A nanobody against a Bacillales universal stress protein

The target was a universal stress protein from Bacillales, or possibly one domain of it. The site lay along a helix and continued through a short loop into the following strand, offering several charged side chains and a little hydrophobic surface. All structures and binding effects described here were computed, and none was measured.

Target sequence: MYSKILLASDGSNHALRAAESALKLVTENFTKVTLLYIVDPNRIKKAPANSKYDEIFFRQKREEKLQSTEDLFIKHGVAYEVKMFKGDPEVEIIKFVNHHPHEILIMGSRGLSTLQEMVLGSVSHKVMKMAKCPVMVVK

Starting nanobody, a VHH of 114 residues: DVQLQESGGGLVQAGGSLRLSCAASGSISNLYLPGWWRQAPGKEREFVARISLSGSTQLADSVKGRFTISIDSAENTLALQMNRLKPEDTAVYYCFATLDKFYWGQGTQVTVSS

Folding the sequences together gives this model.
């Protein structure tokens, strides 16, 4: 059914639920999932570019933010790869998906609190507007 | 590509011990979160243990206090010491790690008899 799925994750529990929904679209030995994580410099001090230091920093973020999602994929035998970039999430997600064809982009919506009446967070809203592939937003 | 090879499996009585070893063709320190997973017949693969980036260990709740994971840097191996084995521990045990893709060993059978 789906050969290439893009899963955009911010490492939250909402992103883990989006990963669980992505599993329902995976066909064993056919589907490959790209797990995309954008390191937002506004929330974290920017790591130096193009160095061993970048590799160490990205591995640390990967372990901190993506371990639960990767374990879910490993448990279910999902073929996947991890892509990590620094930048503004809405800019970098749209840039990636529009330059690397995927059949569907899956992402979580924002959680909660003062935005309970809102259907979409700002990142998911912009991605739905600008991405050139089908987008699934998981609550 | 990295190749992983498990050894040390076998038949053991309940309450006994086994030590599994995983040899890597490349430097084990370059691998991302090396560890062990296991699969019993008719069941899904399950996490057993891994080494975090800080060097600390993470173990599944079902094996905490009984299993220990370690890296022998001199021999470039990943070890799993399994104590107080139970019949429920019967499975094929796989060495696992990632980089750009998955690397699995061929697996080693552990059978725990009552």

Numbering runs sequentially along each chain and follows no antibody scheme. In the starting model, the binder's CDR1 and Leu53 of CDR2 covered the helix around target Arg59 and Glu63, while binder Arg50 reached target Asp71. Framework residues met target Ile74 and Lys75, and CDR3 stretched from target Arg62 to Tyr80. Each variant was made from the current lead, the best design up to that point, and compared with it. The starting design was the first lead.

Thr98Val, in CDR3, was predicted to impair binding severely. The threonine had formed a hydrogen bond with target Arg62, and with valine the complex could not be modelled reliably. Valine is about the same size but has a methyl in place of the hydroxyl, which suggested that the polar group mattered here. The edit was dropped.

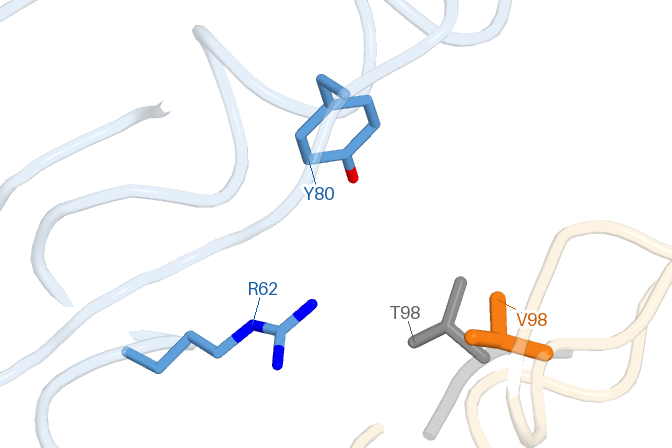
Thr98Val beside target Arg62 and Tyr80, with the old side chain in gray, the new one in orange and target residues in blue. These views use one predicted model apiece and draw its polar contacts as dashes; the text follows the consensus of the predictions, so the two can differ.

Leu99Glu, also in CDR3, was expected to give a weaker binder. Leucine had only grazed target Arg59 and Arg62. Glutamate hydrogen-bonded to Arg62 through its backbone, but its side chain formed no salt bridge with either arginine. The acid may have lost some solvation without gaining a partner, and Leu99 stayed.

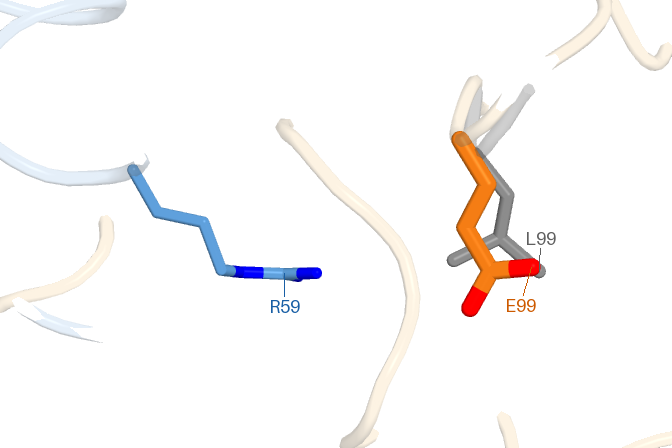
Leu99Glu with target Arg59.

Asn30Ser, in CDR1, left predicted binding about the same. Serine kept the backbone hydrogen bond to target Arg59, although neighbouring binder Leu31 lost its own. A bond made by the main chain probably asks little of the side chain. The lead did not change.

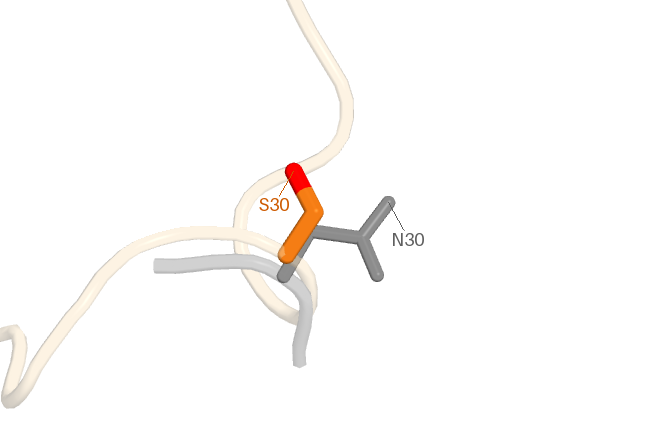
Asn30Ser, with no target residue near enough to be drawn.

Leu31Tyr, the next position in CDR1, made little difference to the calculation. The backbone hydrogen bond to target Arg59 gave way to a glancing contact. That bond appeared dispensable, and the aromatic ring found nothing substantial to lie against, so leucine was retained.

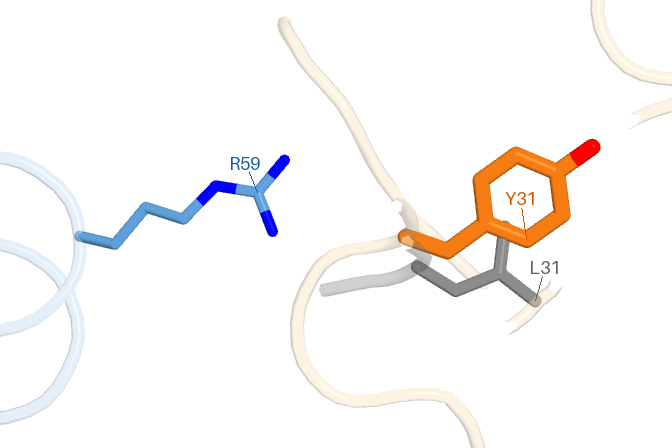
Leu31Tyr next to target Arg59.

With Gln58Ser in CDR2, predicted binding was far weaker. The glutamine had made only slight contact with target Gln67, yet the serine variant had no dependable placement on the target. So small a contact did not explain so large a loss. Gln58 remained in the lead.

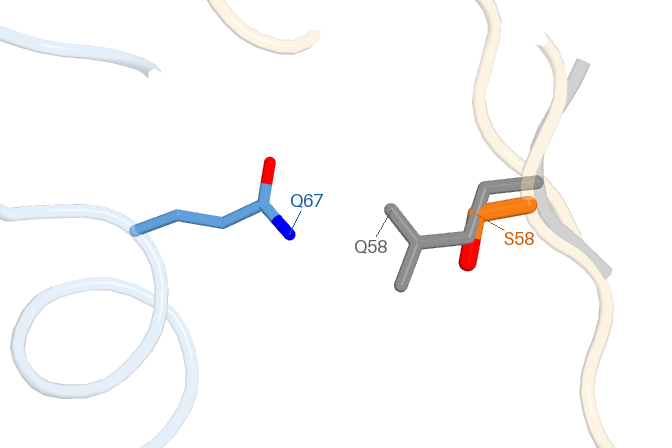
Gln58Ser near target Gln67.

Arg50Glu, in CDR2, was strongly disfavored by the calculation. Arginine had rested against target Gln67 and formed a salt bridge with target Asp71, whereas the glutamate variant yielded no trustworthy complex. Reversing the charge presumably both removed the attraction and set two acids against each other. The edit was discarded.

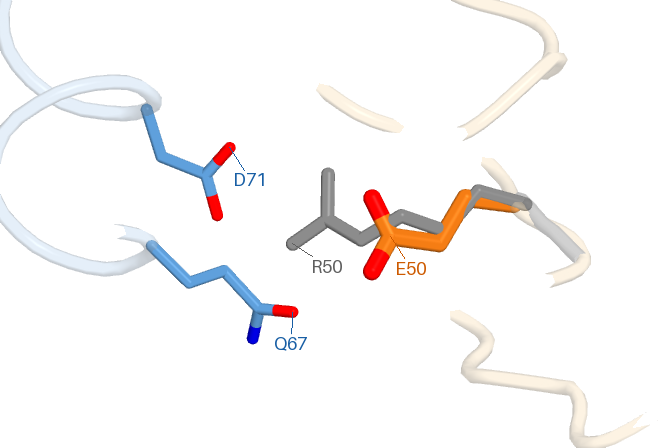
Arg50Glu with target Gln67 and Asp71, the variant laid onto the earlier design's pose.

Phe102Met, in CDR3, was predicted to improve binding. The phenyl ring had lain across target Val78, Ala79 and Tyr80, where the loop enters the strand. Methionine kept the contact with Tyr80 and reached target Ile74 on the helix. A slimmer, flexible side chain may have fitted this corner more easily than a rigid ring. This variant became the current lead.

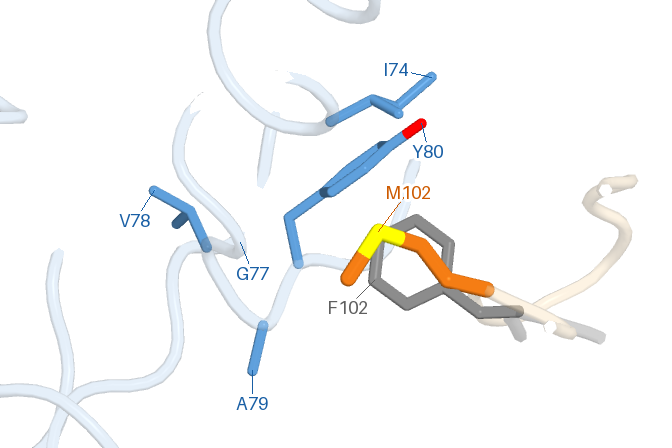
Phe102Met among target Ile74, Gly77, Val78, Ala79 and Tyr80.

Lys101Val, in CDR3, had no clear effect on predicted binding. Lysine had brushed target Tyr80, and valine brushed both Tyr80 and Glu81, while binder Met102 gained a contact with target Ala79. Position 101 seemed to sit at the rim, where neither a charge nor a small hydrophobic group contributed much. The edit was not carried forward.

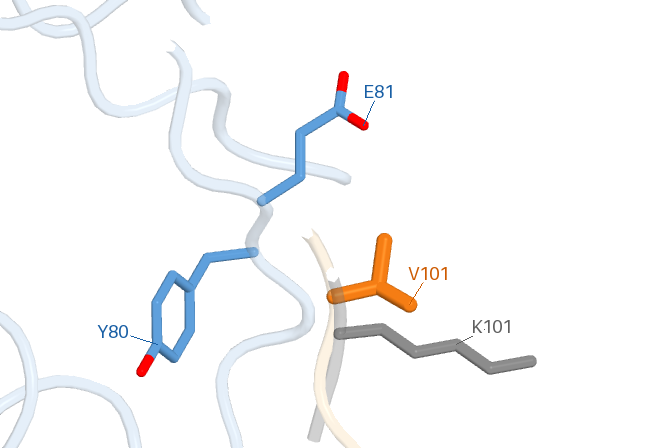
Lys101Val beside target Tyr80 and Glu81.

Thr98Val, now on the Met102 lead, was predicted to bind much more weakly. The hydrogen bond to target Arg62 disappeared, leaving valine in loose contact with target Arg62, Glu70 and Tyr80. CDR1 changed too: binder Asn30 and Tyr32 lost interactions with target Arg59, and binder Leu33 lost its contact with target Glu63. A new hydrogen bond from binder Tyr32 to target Glu70 evidently did not compensate. The hydroxyl may have helped to seat the whole binder on the helix, and Thr98 was kept.

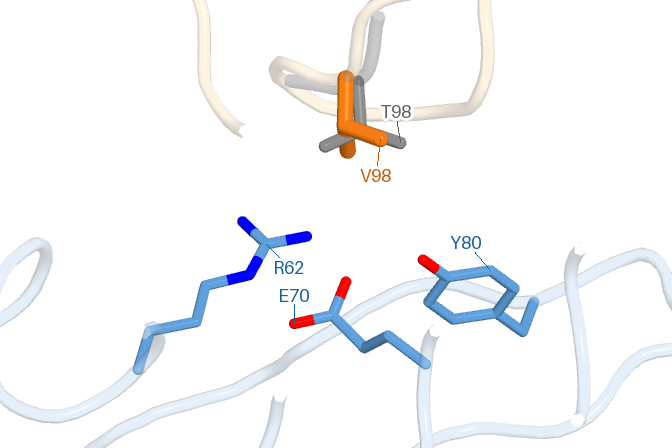
Thr98Val with target Arg62, Glu70 and Tyr80.

Leu33Ile/Leu53Asn, in CDR1 and CDR2, was disfavored by the calculation. Isoleucine lay against target Glu63 as leucine had. In the lead, Leu53 touched target Arg59, Gln60 and Glu63 and made a backbone hydrogen bond to Glu63, all of which asparagine traded for a hydrogen bond to Arg59. Binder Leu99 also lost a backbone hydrogen bond to target Arg62 that it had in this lead. A looser hold on Glu63 was a plausible cause, but the two edits could not be separated, and neither was adopted.

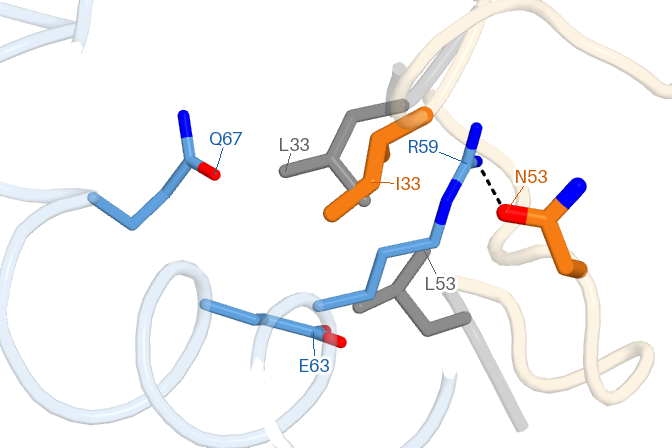
Leu33Ile/Leu53Asn with target Arg59, Glu63 and Gln67, the old binder laid onto the new pose.

Ser52Thr/Thr98Val, in CDR2 and CDR3, was expected to be a far weaker binder. Thr52 sat more closely against target Glu63 than serine had, but Val98 again lacked the hydrogen bond to target Arg62. Binder Tyr32 lost contact with target Arg59, and the hydrogen bonds from binder Glu44 to target His76 and from the binder's Leu99 backbone to Arg62 were gone. Since Thr98Val alone had caused a similarly large predicted loss, it was the likely cause, and the effect of Ser52Thr remained unknown. The lead stood.

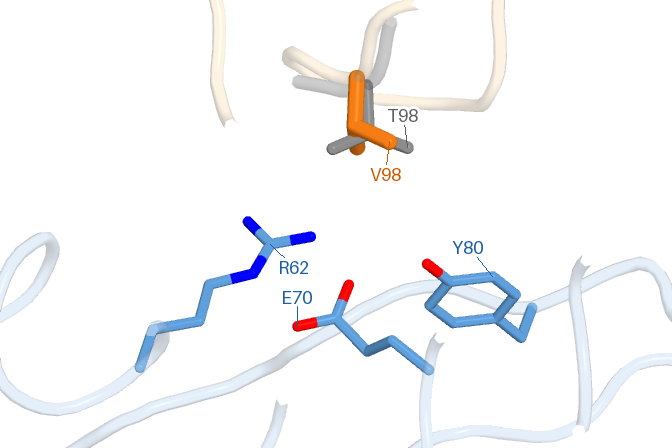
The Thr98Val edit with target Arg62, Glu70 and Tyr80.

Phe96Ala, at the base of CDR3, was predicted to impair binding greatly. The ring had pressed against target Ile74, and without it no convincing bound arrangement emerged. Alanine probably left a gap over this hydrophobic residue, and may also have deprived CDR3 of support. Phe96 was retained.

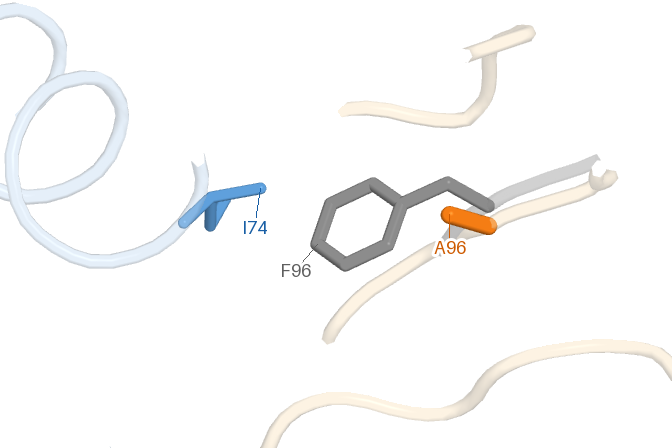
Phe96Ala facing target Ile74.

Asn30Ser, repeated on the Met102 lead, was neither favored nor disfavored by the calculation. The backbone hydrogen bond to target Arg59 persisted, again consistent with a position that acted through its main chain. Asparagine stayed.

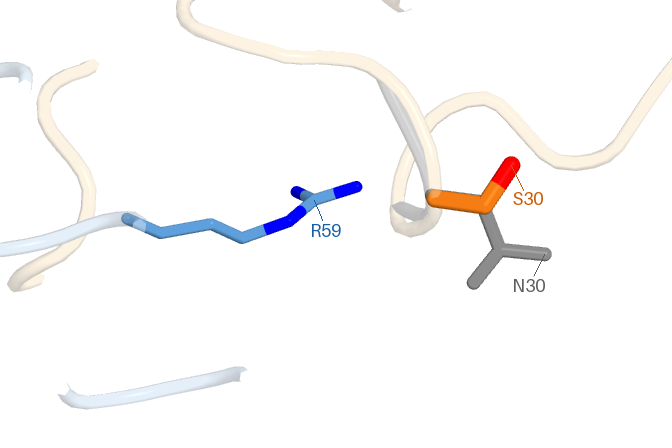
Asn30Ser next to target Arg59.

For Leu31Gln/Ser52Lys, in CDR1 and CDR2, predicted binding was essentially unchanged. Like tyrosine before it, Gln31 gave up the backbone hydrogen bond and only skimmed target Arg59. Lys52 remained as marginal to target Glu63 as serine had been, forming no salt bridge despite the opposite charge. Both positions seemed tolerant, at least in this combination, and neither edit was kept.

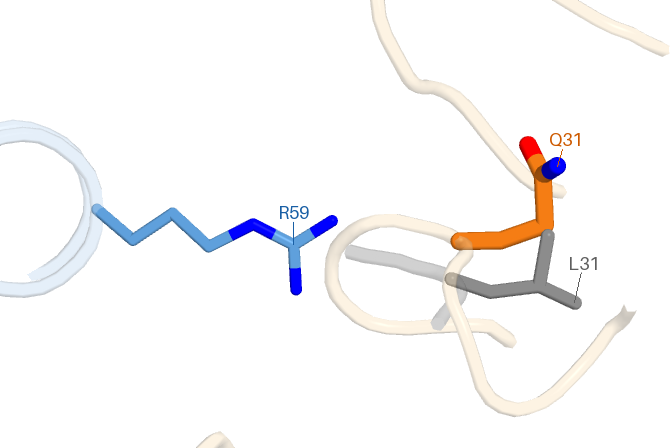
The Leu31Gln edit with target Arg59.

Leu53Ser/Met102Gln, in CDR2 and CDR3, was predicted to bind more tightly. Serine gave up leucine's nonpolar contacts with target Arg59, Gln60 and Glu63, but kept the backbone hydrogen bond to Glu63 and added one from its side chain. Glutamine lost methionine's contact with target Ile74, stayed against target Tyr80 and hydrogen-bonded to that residue's backbone. A hydroxyl suits a carboxylate, and a flexible amide suits exposed strand backbone, so either edit or both could have produced the gain. This variant became the current lead.

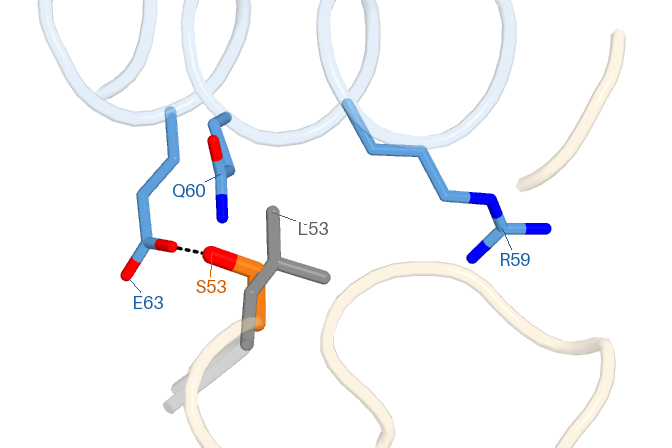
The Leu53Ser edit with target Arg59, Gln60 and Glu63.

The best design overall therefore differed from the start by Leu53Ser/Phe102Gln. Its predicted binding was far stronger than that of the starting nanobody, and its interface was modelled with confidence.

Final sequence: DVQLQESGGGLVQAGGSLRLSCAASGSISNLYLPGWWRQAPGKEREFVARISSSGSTQLADSVKGRFTISIDSAENTLALQMNRLKPEDTAVYYCFATLDKQYWGQGTQVTVSS

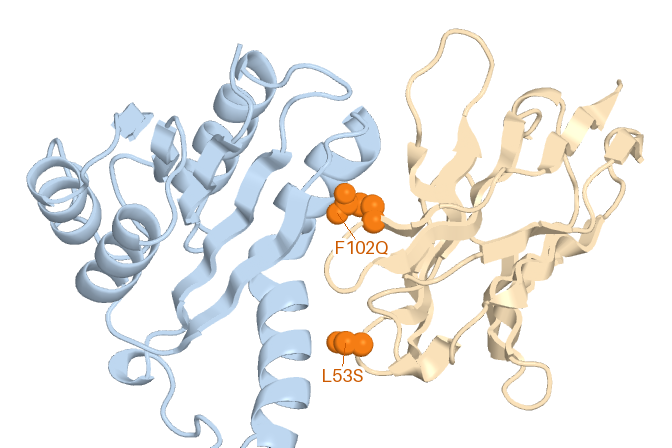
The whole final complex, with the target in pale blue, the binder in pale orange and the side chains that differ from the start as orange spheres.

Against this target, the predictions favored three anchors on the binder: a hydroxyl at position 98 for target Arg62, a positive side chain at 50 for target Asp71, and a large hydrophobic one at 96 over target Ile74. They also favored keeping Gln58, for reasons the contacts did not reveal. Binder Tyr32, Trp37, Glu44 and Trp104 lined the interface too, but were never edited.

The computed gains came from a flexible side chain at binder position 102 beside target Tyr80, first methionine and then glutamine, the latter together with a serine at 53 bonded to target Glu63. Binder positions 30, 31 and 101, and probably 52, tolerated the substitutions tried. The calculations argued against removing the hydroxyl at 98, placing an acid at 50 or 99, shrinking 58 or 96, and combining Ile33 with Asn53.